# Reading a nanobody interface on a GntR family regulator

The starting design is a 112-residue nanobody (VHH) modelled against a GntR family transcriptional regulator from Enterobacteriaceae. The target sequence may represent just one domain of that protein.

Target: MEQILTKRRYFDIGLQIEELLYSGVFKAGERLPAERELSERFQTSRTTIREAIIMLELKGVVEVKQGAGTYFIDSLEKNQSKSALALLRHWPL

Starting nanobody: EVQLVESGGGLVQAGGSLRLSCVASGIDLFRHANAWYRQPPGNERDWVATILGNMRFYADSVKGRFTVSRDNAKNTLYLQMNSLEPEDTATYYCWDIKNKIWGQGTLVTVSS

A model of the two together, with the target as the first chain:
Amino acid sequence: MEQILTKRRYFDIGLQIEELLYSGVFKAGERLPAERELSERFQTSRTTIREAIIMLELKGVVEVKQGAGTYFIDSLEKNQSKSALALLRHWPL
Amino acid sequence: EVQLVESGGGLVQAGGSLRLSCVASGIDLFRHANAWYRQPPGNERDWVATILGNMRFYADSVKGRFTVSRDNAKNTLYLQMNSLEPEDTATYYCWDIKNKIWGQGTLVTVSS
């Protein structure tokens, strides 16, 4: 019962991070702020941030490189990369 | 159903200020990232600023001069532009990432 009534914080935070990434703030391939900084900015635990990042990695939005940090994936390289920065025409209908 | 309408553009002398507004209807701006973009005449659309919750992000070219904000009760996104320069001349658009919706734009012309 608890799971049906409880909304996962990491899921909401993950969606918000994804929106931020695609808003134009970061270029494809750019490194995200560290977990500690993200937890402070989102006013949540580092564990919640870590879970959100795992979700985004599973979705192919970011890549975690051990010892180097988390990177915004240019999964839209030739198809739809830079869509927010380039033009409306590159944005999916 | 879903609309974003920008306003507040106009002609201003260099060094001047303008405040742009983007009123949303059919969607709730609360809890989502919203952005300002601009398109200088004959050029591509450039990212200007993003707001998400209490976080605000700016392109290097506007840092210290522009401030993005949001009034959730009025469902309105704002861009305060100070110390305007001729290169700020552009059509300014608000953009809602979640719904992938652009406004129609408001023209800002900065004369020297």
């Amino acid at each position: 019962m608890e799971q049906i009534l409880t909304k996962r914080r990491y899921f909401d935070i993950g969606l918000q991070i994804e929106e931020l990434l695609y808003s134009g703030v970061f270029k494809a391939g750019e490194r995200l702020p560290a977990e500690r900084e993200l937890s402070e900015r989102f006013q949540t635990s580092r564990t919640t941030i870590r879970e959100a990042i795992i979700m985004l990695e599973l979705k192919g939005v970011v890549e975690v490189k051990q010892g180097a940090g988390t990177y915004f994936i240019d999964s839209l390289e030739k198809n739809q990369s830079k869509s927010a920065l380039a033009l409306l025409r590159h944005w999916p209908l | 159903e879903v609309q974003l309408v920008e306003s507040g553009g106009g002609l201003v002398q260099a060094g001047g200020s303008l405040r742009l507004s983007c009123v949303a209807s059919g969607i709730d701006l609360f809890r989502h990232a919203n952005a300002w973009y601009r398109q200088p005449p004959g050029n591509e659309r450039d990212w200007v600023a993003t707001i998400l919750g209490n976080m605000r992000f700016y392109a290097d070219s506007v840092k210290g001069r522009f401030t993005v904000s949001r009034d959730n009760a009025k469902n309105t996104l704002y861009l305060q532009m100070n110390s305007l320069e001729p290169e700020d001349t552009a059509t300014y658009y608000c953009w809602d990432i979640k719904n992938k919706i652009w406004g129609q734009g408001t023209l800002v012309t900065v004369s020297s």

Residues are numbered sequentially along each chain, without an antibody numbering scheme. Every structure and binding effect here is a computed prediction, however believable, and none is a measurement.

The nanobody sits against a target helix bearing Gln16, Glu19, Leu20 and Ser23, and the adjoining loop with Gly24 and Val25. In CDR1, His32 and the backbone of Ala33 hydrogen-bond to Glu19. CDR2 lays Thr50, Leu52, Met55 and Phe57 across the site, reaching as far as the target's Arg41 and Phe42. Ile97 of CDR3 rests on Glu19 and Ser23. From the framework, Tyr37 hydrogen-bonds to the Ser23 backbone, and Trp47 covers Gly24 and Val25.

Each design mutates the parent, meaning the best sequence so far, and is compared with it. Mutations are always in the nanobody.

## 1. I97R

Ile97 in CDR3 lies against the target's Glu19 and Ser23. Replacing it with a long, positively charged arginine is predicted to destabilize the complex severely. No reliable binding pose emerges. Although a nearby glutamate looks like an inviting partner, there may be too little room for arginine to reach it.

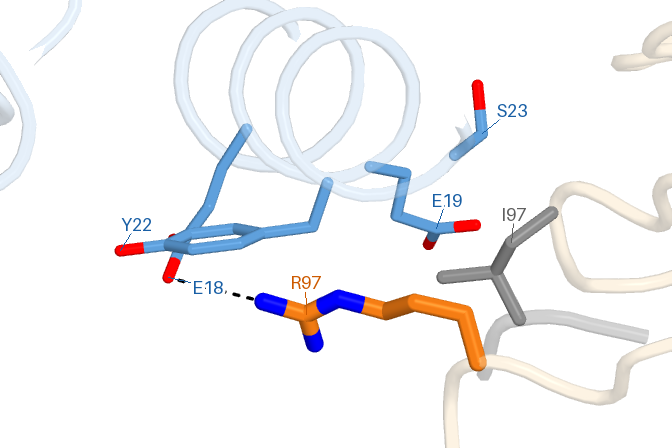
I97R near target Glu18, Glu19, Tyr22 and Ser23, with the old side chain gray, the new one orange and target residues blue. Dashes in these pictures mark polar contacts in a single prediction; the discussion ignores those that don't recur across predictions.

## 2. F57Q

Phe57 in CDR2 covers the target's Leu20 and Val25. With glutamine here, the design ranks far lower, and its placement becomes uncertain. A polar amide is probably a poor substitute for a broad ring over these hydrophobic side chains.

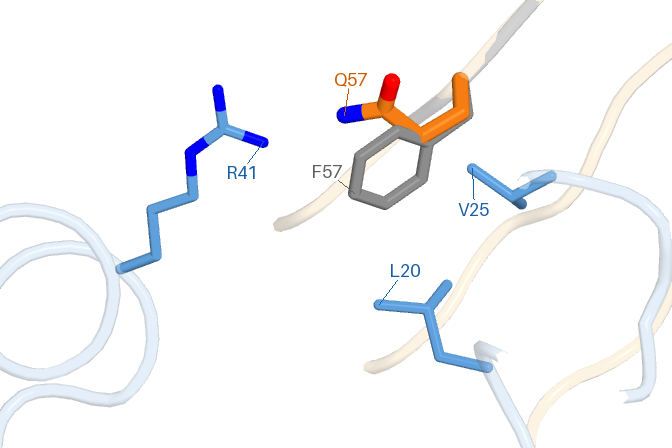
F57Q laid onto the parent's pose, beside target Leu20, Val25 and Arg41.

## 3. T50D

Thr50 in CDR2 hydrogen-bonds to the target's Ser23 and fits against both Ser23 and Val25. The aspartate variant comes out far behind in the prediction, with no dependable pose. Threonine offers a hydroxyl and a methyl to this mixed surface, whereas aspartate would likely bury an unpaired charge.

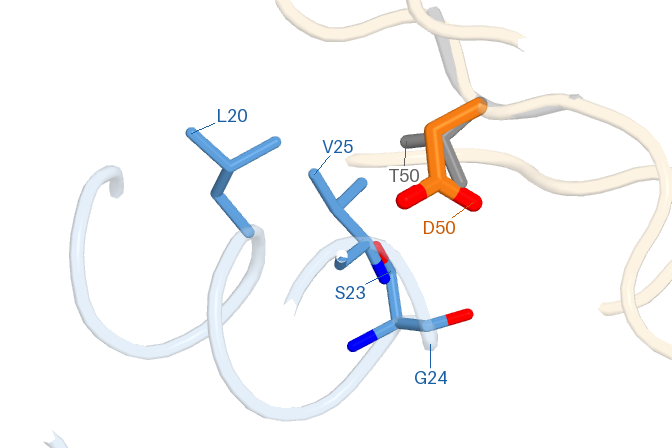
T50D laid onto the parent's pose, with target Leu20, Ser23, Gly24 and Val25.

## 4. F30E

Phe30 in CDR1 makes no lasting contact with the target. Changing it to glutamate outperforms the parent in silico. Glu30 also stays clear of the target, though the nanobody's Phe57 now touches target Arg41. The contacts do not clearly explain the gain; an exposed position may simply suit a charged residue. F30E is carried forward.

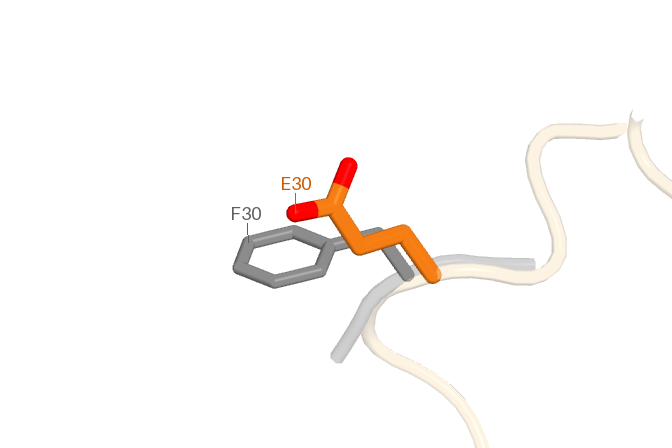
F30E, with no target residue close enough to be drawn.

## 5. K98R

Lys98 in CDR3 only grazes the target's Glu19. Arginine, which keeps the positive charge, is predicted to stabilize the complex. Arg98 forms a salt bridge with Glu19 and lies along both Glu19 and Leu15. Elsewhere, the nanobody's His32 gives up its hydrogen bond to Glu19, while its Arg31 gains a backbone hydrogen bond with target Gln16. The longer reach and flat guanidinium group probably let arginine pair and pack at once. The parent becomes F30E/K98R.

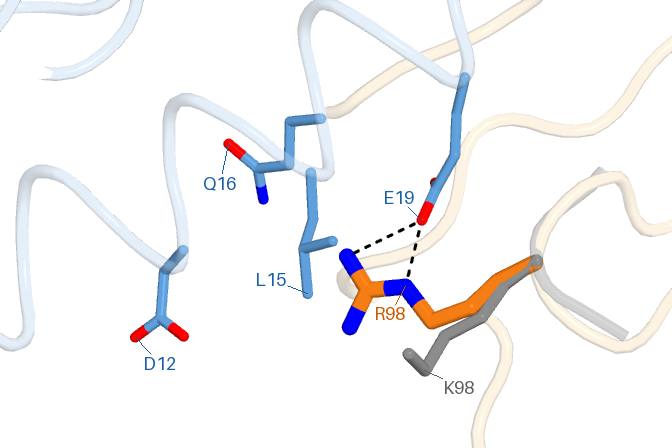
K98R with the old binder laid onto the new pose, beside target Asp12, Leu15, Gln16 and Glu19.

## 6. A33G

Ala33 in CDR1 nestles against the target's Glu19 and hydrogen-bonds to it through the backbone. Trimming it to glycine ranks far lower and leaves the pose unresolved. Glycine could in principle make the same bond, so the lost methyl packing or a more flexible backbone is the likelier cause.

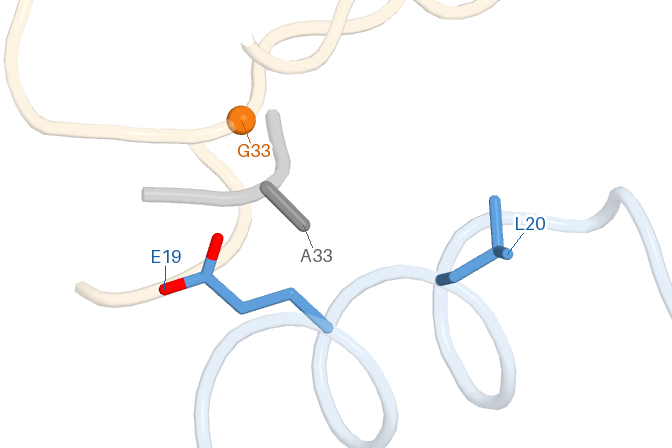
A33G beside target Glu19 and Leu20.

## 7. T50D

Aspartate again replaces Thr50, which contacts the target's Ser23 and Val25, now in the F30E/K98R parent. This is predicted to destabilize the complex greatly, and again no trustworthy pose is found. Gains elsewhere apparently cannot offset a charge here.

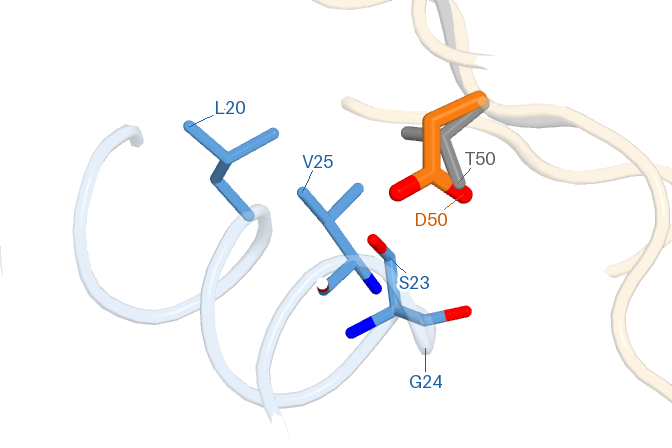
T50D laid onto the parent's pose, near target Leu20, Ser23, Gly24 and Val25.

## 8. I97R

Ile97, still resting on the target's Glu19 and Ser23, becomes arginine in the current parent. The design underperforms badly in silico and has no well-defined placement. Arginine helps at position 98 but not next door, which suggests that charge pairing depends on the space available and the direction a side chain points.

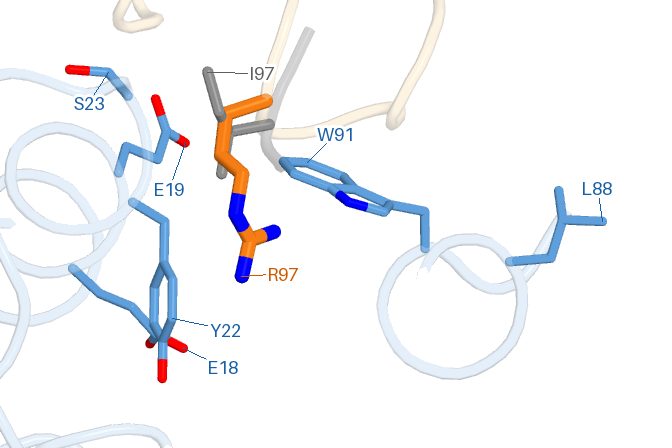
I97R among target Glu18, Glu19, Tyr22, Ser23, Leu88 and Trp91.

## 9. L52I

Leu52 in CDR2 touches the target's Gln16 and Phe42. Its isomer isoleucine comes out behind in the prediction. Ile52 keeps the Gln16 contact but loses Phe42. Branching closer to the backbone probably puts the same hydrophobic bulk in a less useful place.

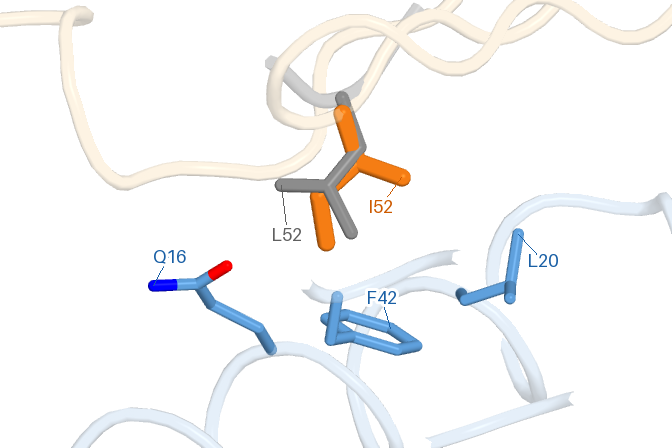
L52I with target Gln16, Leu20 and Phe42.

## 10. A33I

Ala33, which meets the target's Glu19 through both packing and a backbone hydrogen bond, is enlarged to isoleucine. The design ranks far lower, without a credible pose. The extra bulk may hold the backbone away from Glu19. Taken with the glycine result, this points to a space sized for a methyl group.

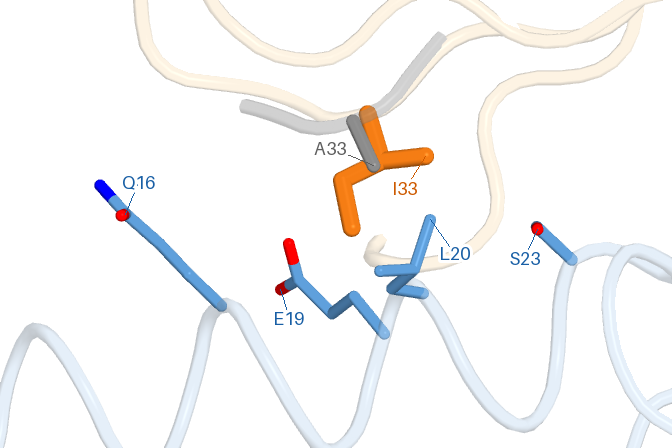
A33I surrounded by target Gln16, Glu19, Leu20 and Ser23.

## 11. I97F

Ile97, against the target's Glu19 and Ser23, is exchanged for aromatic phenylalanine. A large destabilization is predicted. Phe97 touches the same residues, but its neighbours suffer: the nanobody's Arg98 loses its packing with Leu15 and Glu19, and Thr50 its packing with Ser23, which Trp47 now touches. The ring seems to fit only by disturbing the surrounding interface.

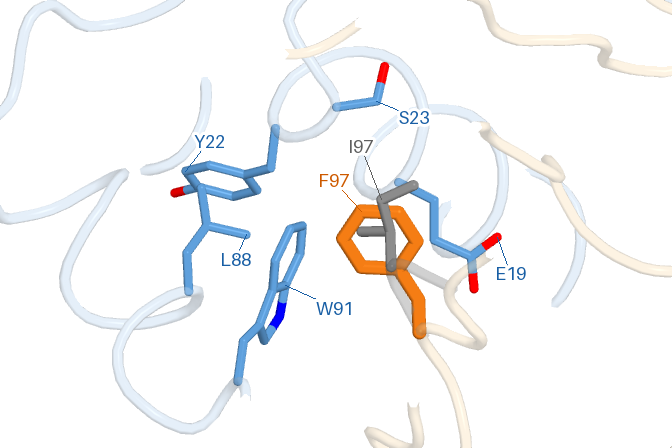
I97F near target Glu19, Tyr22, Ser23, Leu88 and Trp91.

## 12. L52F

Leu52, in contact with the target's Gln16 and Phe42, becomes phenylalanine. The variant falls far behind in the prediction and cannot be placed with confidence. Stacking on Phe42 might seem attractive, but the rigid ring is probably too large for the space leucine fills.

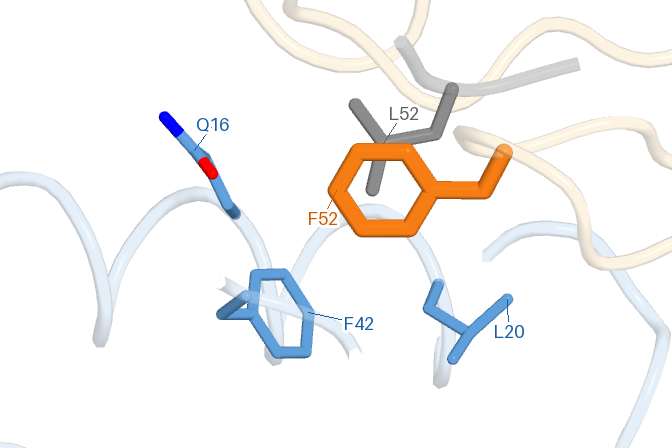
L52F beside target Gln16, Leu20 and Phe42.

## 13. R98Q

Arg98 lies along the target's Leu15 and forms a salt bridge with Glu19. Neutral glutamine underperforms in silico. Gln98 merely brushes Glu19, and the nanobody's His32 now hydrogen-bonds to and leans on that glutamate. The Arg31 bond to target Gln16 and the Leu52 contact with target Phe42 both disappear. His32 apparently cannot make up for these losses and the missing ion pair.

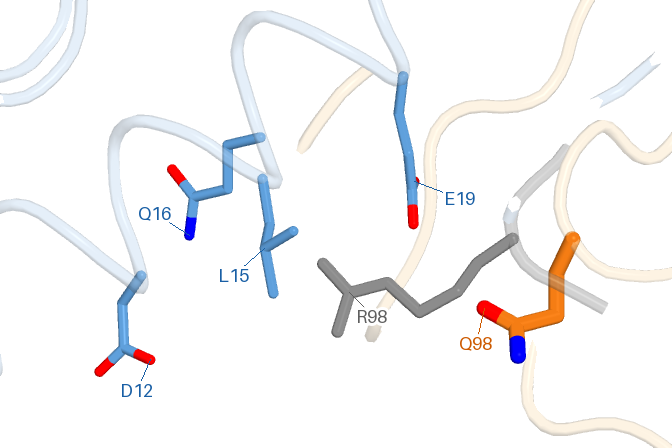
R98Q with target Asp12, Leu15, Gln16 and Glu19.

## 14. F57W

Phe57, over the target's Leu20 and Val25, is enlarged to tryptophan. The design ranks about level with the parent, so phenylalanine stays. Trp57 covers the same residues. Given the glutamine result, an aromatic face seems to matter here, while extra ring area adds little.

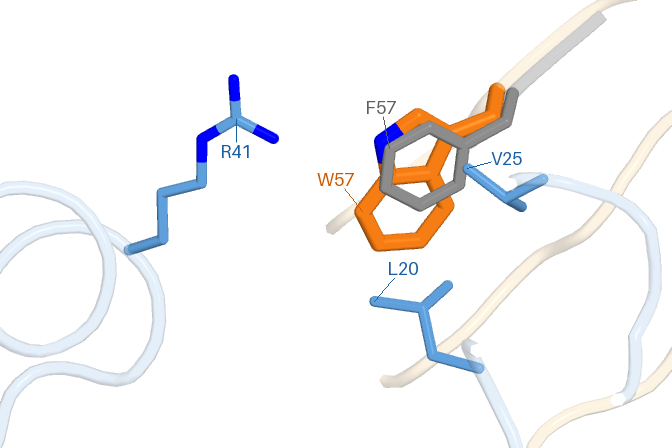
F57W next to target Leu20, Val25 and Arg41.

## 15. R98T

Arg98, the partner of target Leu15 and Glu19, is shortened to threonine. This is predicted to destabilize the complex. Thr98 hydrogen-bonds to Glu19, as does the nanobody's His32, but the salt bridge and Leu15 contact are gone. Neutral hydrogen bonds seem to be worth less here than charge pairing combined with packing.

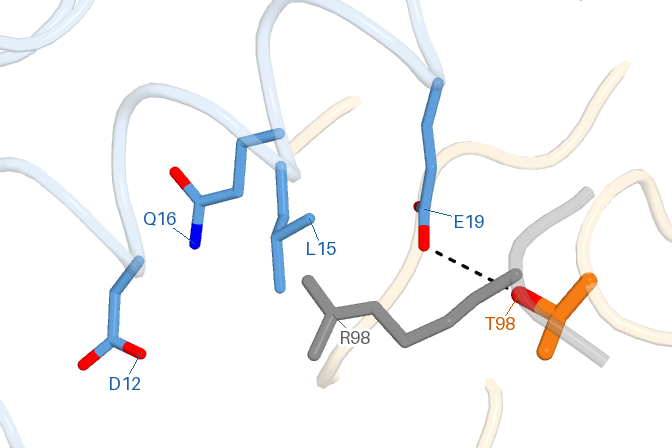
R98T facing target Asp12, Leu15, Gln16 and Glu19.

## 16. G53N

Gly53 in CDR2 has no persistent contact with the target. With asparagine in its place, the design comes out ahead in the prediction. Asn53 hydrogen-bonds to target Gln16. The short amide probably adds a polar partner without crowding Leu52, and asparagine tolerates many of the backbone shapes that glycine adopts. The parent becomes F30E/G53N/K98R.

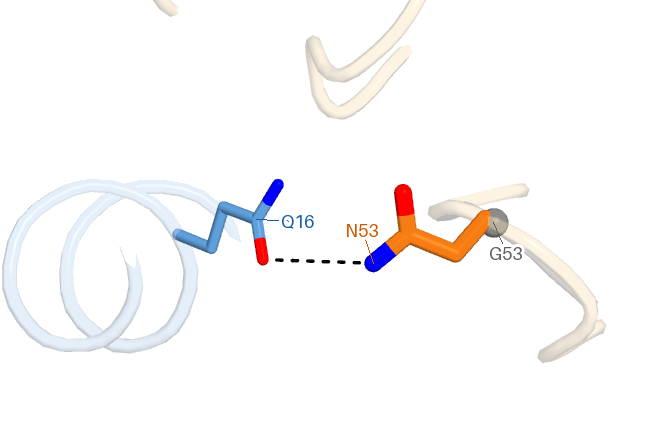
G53N beside target Gln16.

## 17. I97G

Changing Ile97 to glycine removes the side chain that rests on the target's Glu19 and Ser23. Predicted stability is essentially unchanged, and the parent is kept. Gly97 hardly reaches Glu19, and the nanobody's Trp102 loses contact with target Trp91. However, Trp47 and Thr50 gain hydrogen bonds to the Ser23 backbone, which may compensate. Position 97 appears to tolerate lost bulk much better than added bulk.

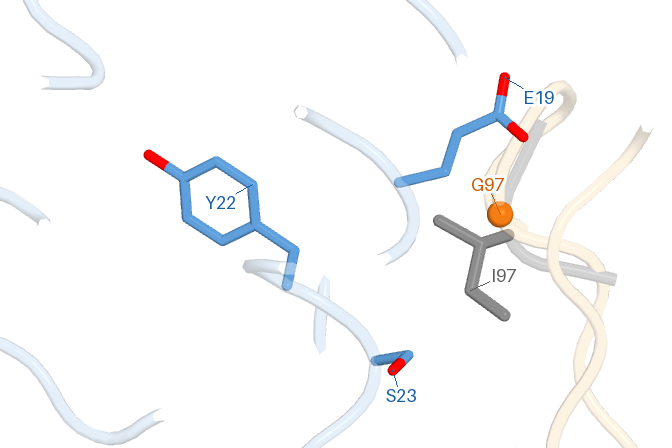
I97G near target Glu19, Tyr22 and Ser23.

## 18. L52F

In this parent, Leu52 touches the target's Leu20 as well as Gln16 and Phe42. Phenylalanine again ranks far lower and yields no convincing pose. The same result in a different background strengthens the inference that this space is too tight for a ring.

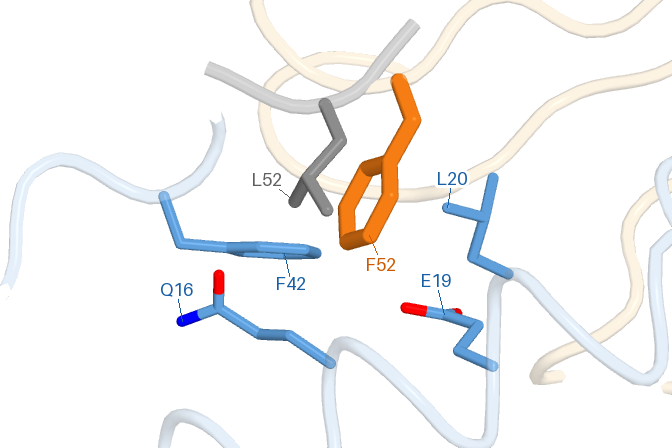
L52F among target Gln16, Glu19, Leu20 and Phe42.

## 19. R98K

Arg98, which pairs with the target's Glu19 and touches Leu15, reverts to lysine. The reversion underperforms in silico. Lys98 makes only glancing contact with Glu19, while the nanobody's His32 again hydrogen-bonds to and rests against it. Positive charge alone seems insufficient, so arginine's shape and reach probably matter too.

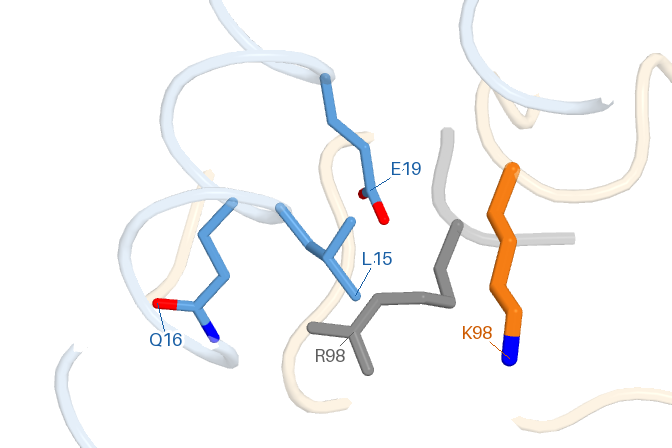
R98K beside target Leu15, Gln16 and Glu19.

## What this target wants from a binder

The best design overall is F30E/G53N/K98R, which ranks far higher than the start and has a confidently predicted interface.

Final nanobody: EVQLVESGGGLVQAGGSLRLSCVASGIDLERHANAWYRQPPGNERDWVATILNNMRFYADSVKGRFTVSRDNAKNTLYLQMNSLEPEDTATYYCWDIRNKIWGQGTLVTVSS

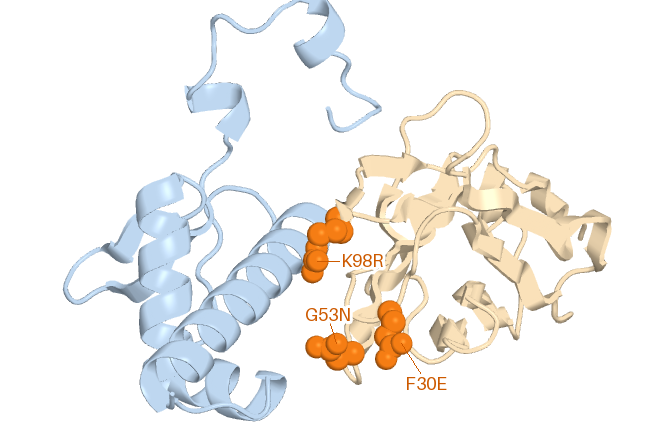
The whole final complex, with the target pale blue, the nanobody pale orange and the side chains that differ from the start as orange spheres.

The predictions favor a binder that fits closely around the target's Glu19. Arginine at position 98 supplies a salt bridge and reaches Leu15, outranking lysine, glutamine and threonine. Alanine at 33 allows a backbone hydrogen bond to the same glutamate and is preferred over both glycine and isoleucine.

For the target's hydrophobic patch of Leu20, Val25 and Phe42, they favor leucine at 52 and an aromatic ring at 57, either phenylalanine or tryptophan. Threonine at 50 suits the boundary between Ser23 and Val25, and asparagine at 53 gives Gln16 a polar partner. Glutamate at 30 helps for reasons the contacts leave unclear.

Other nanobody residues complete the modelled interface but were never varied. Arg31 bonds to target Gln16 through the backbone, Met55 meets Arg41 and Phe42, and Tyr37, Trp47 and Trp95 line the stretch from Tyr22 to Val25. Arg45, Tyr93 and Trp102 gather around target Trp91.

The predictions disfavor a negative charge at 50, a polar amide at 57, and isoleucine or phenylalanine at 52. They also disfavor large side chains at 97, where isoleucine and glycine do about equally well. The gains come from positions that initially touch the target little or not at all, while the closely fitted positions tested favor keeping their size and chemistry, with some latitude at 57 and 97.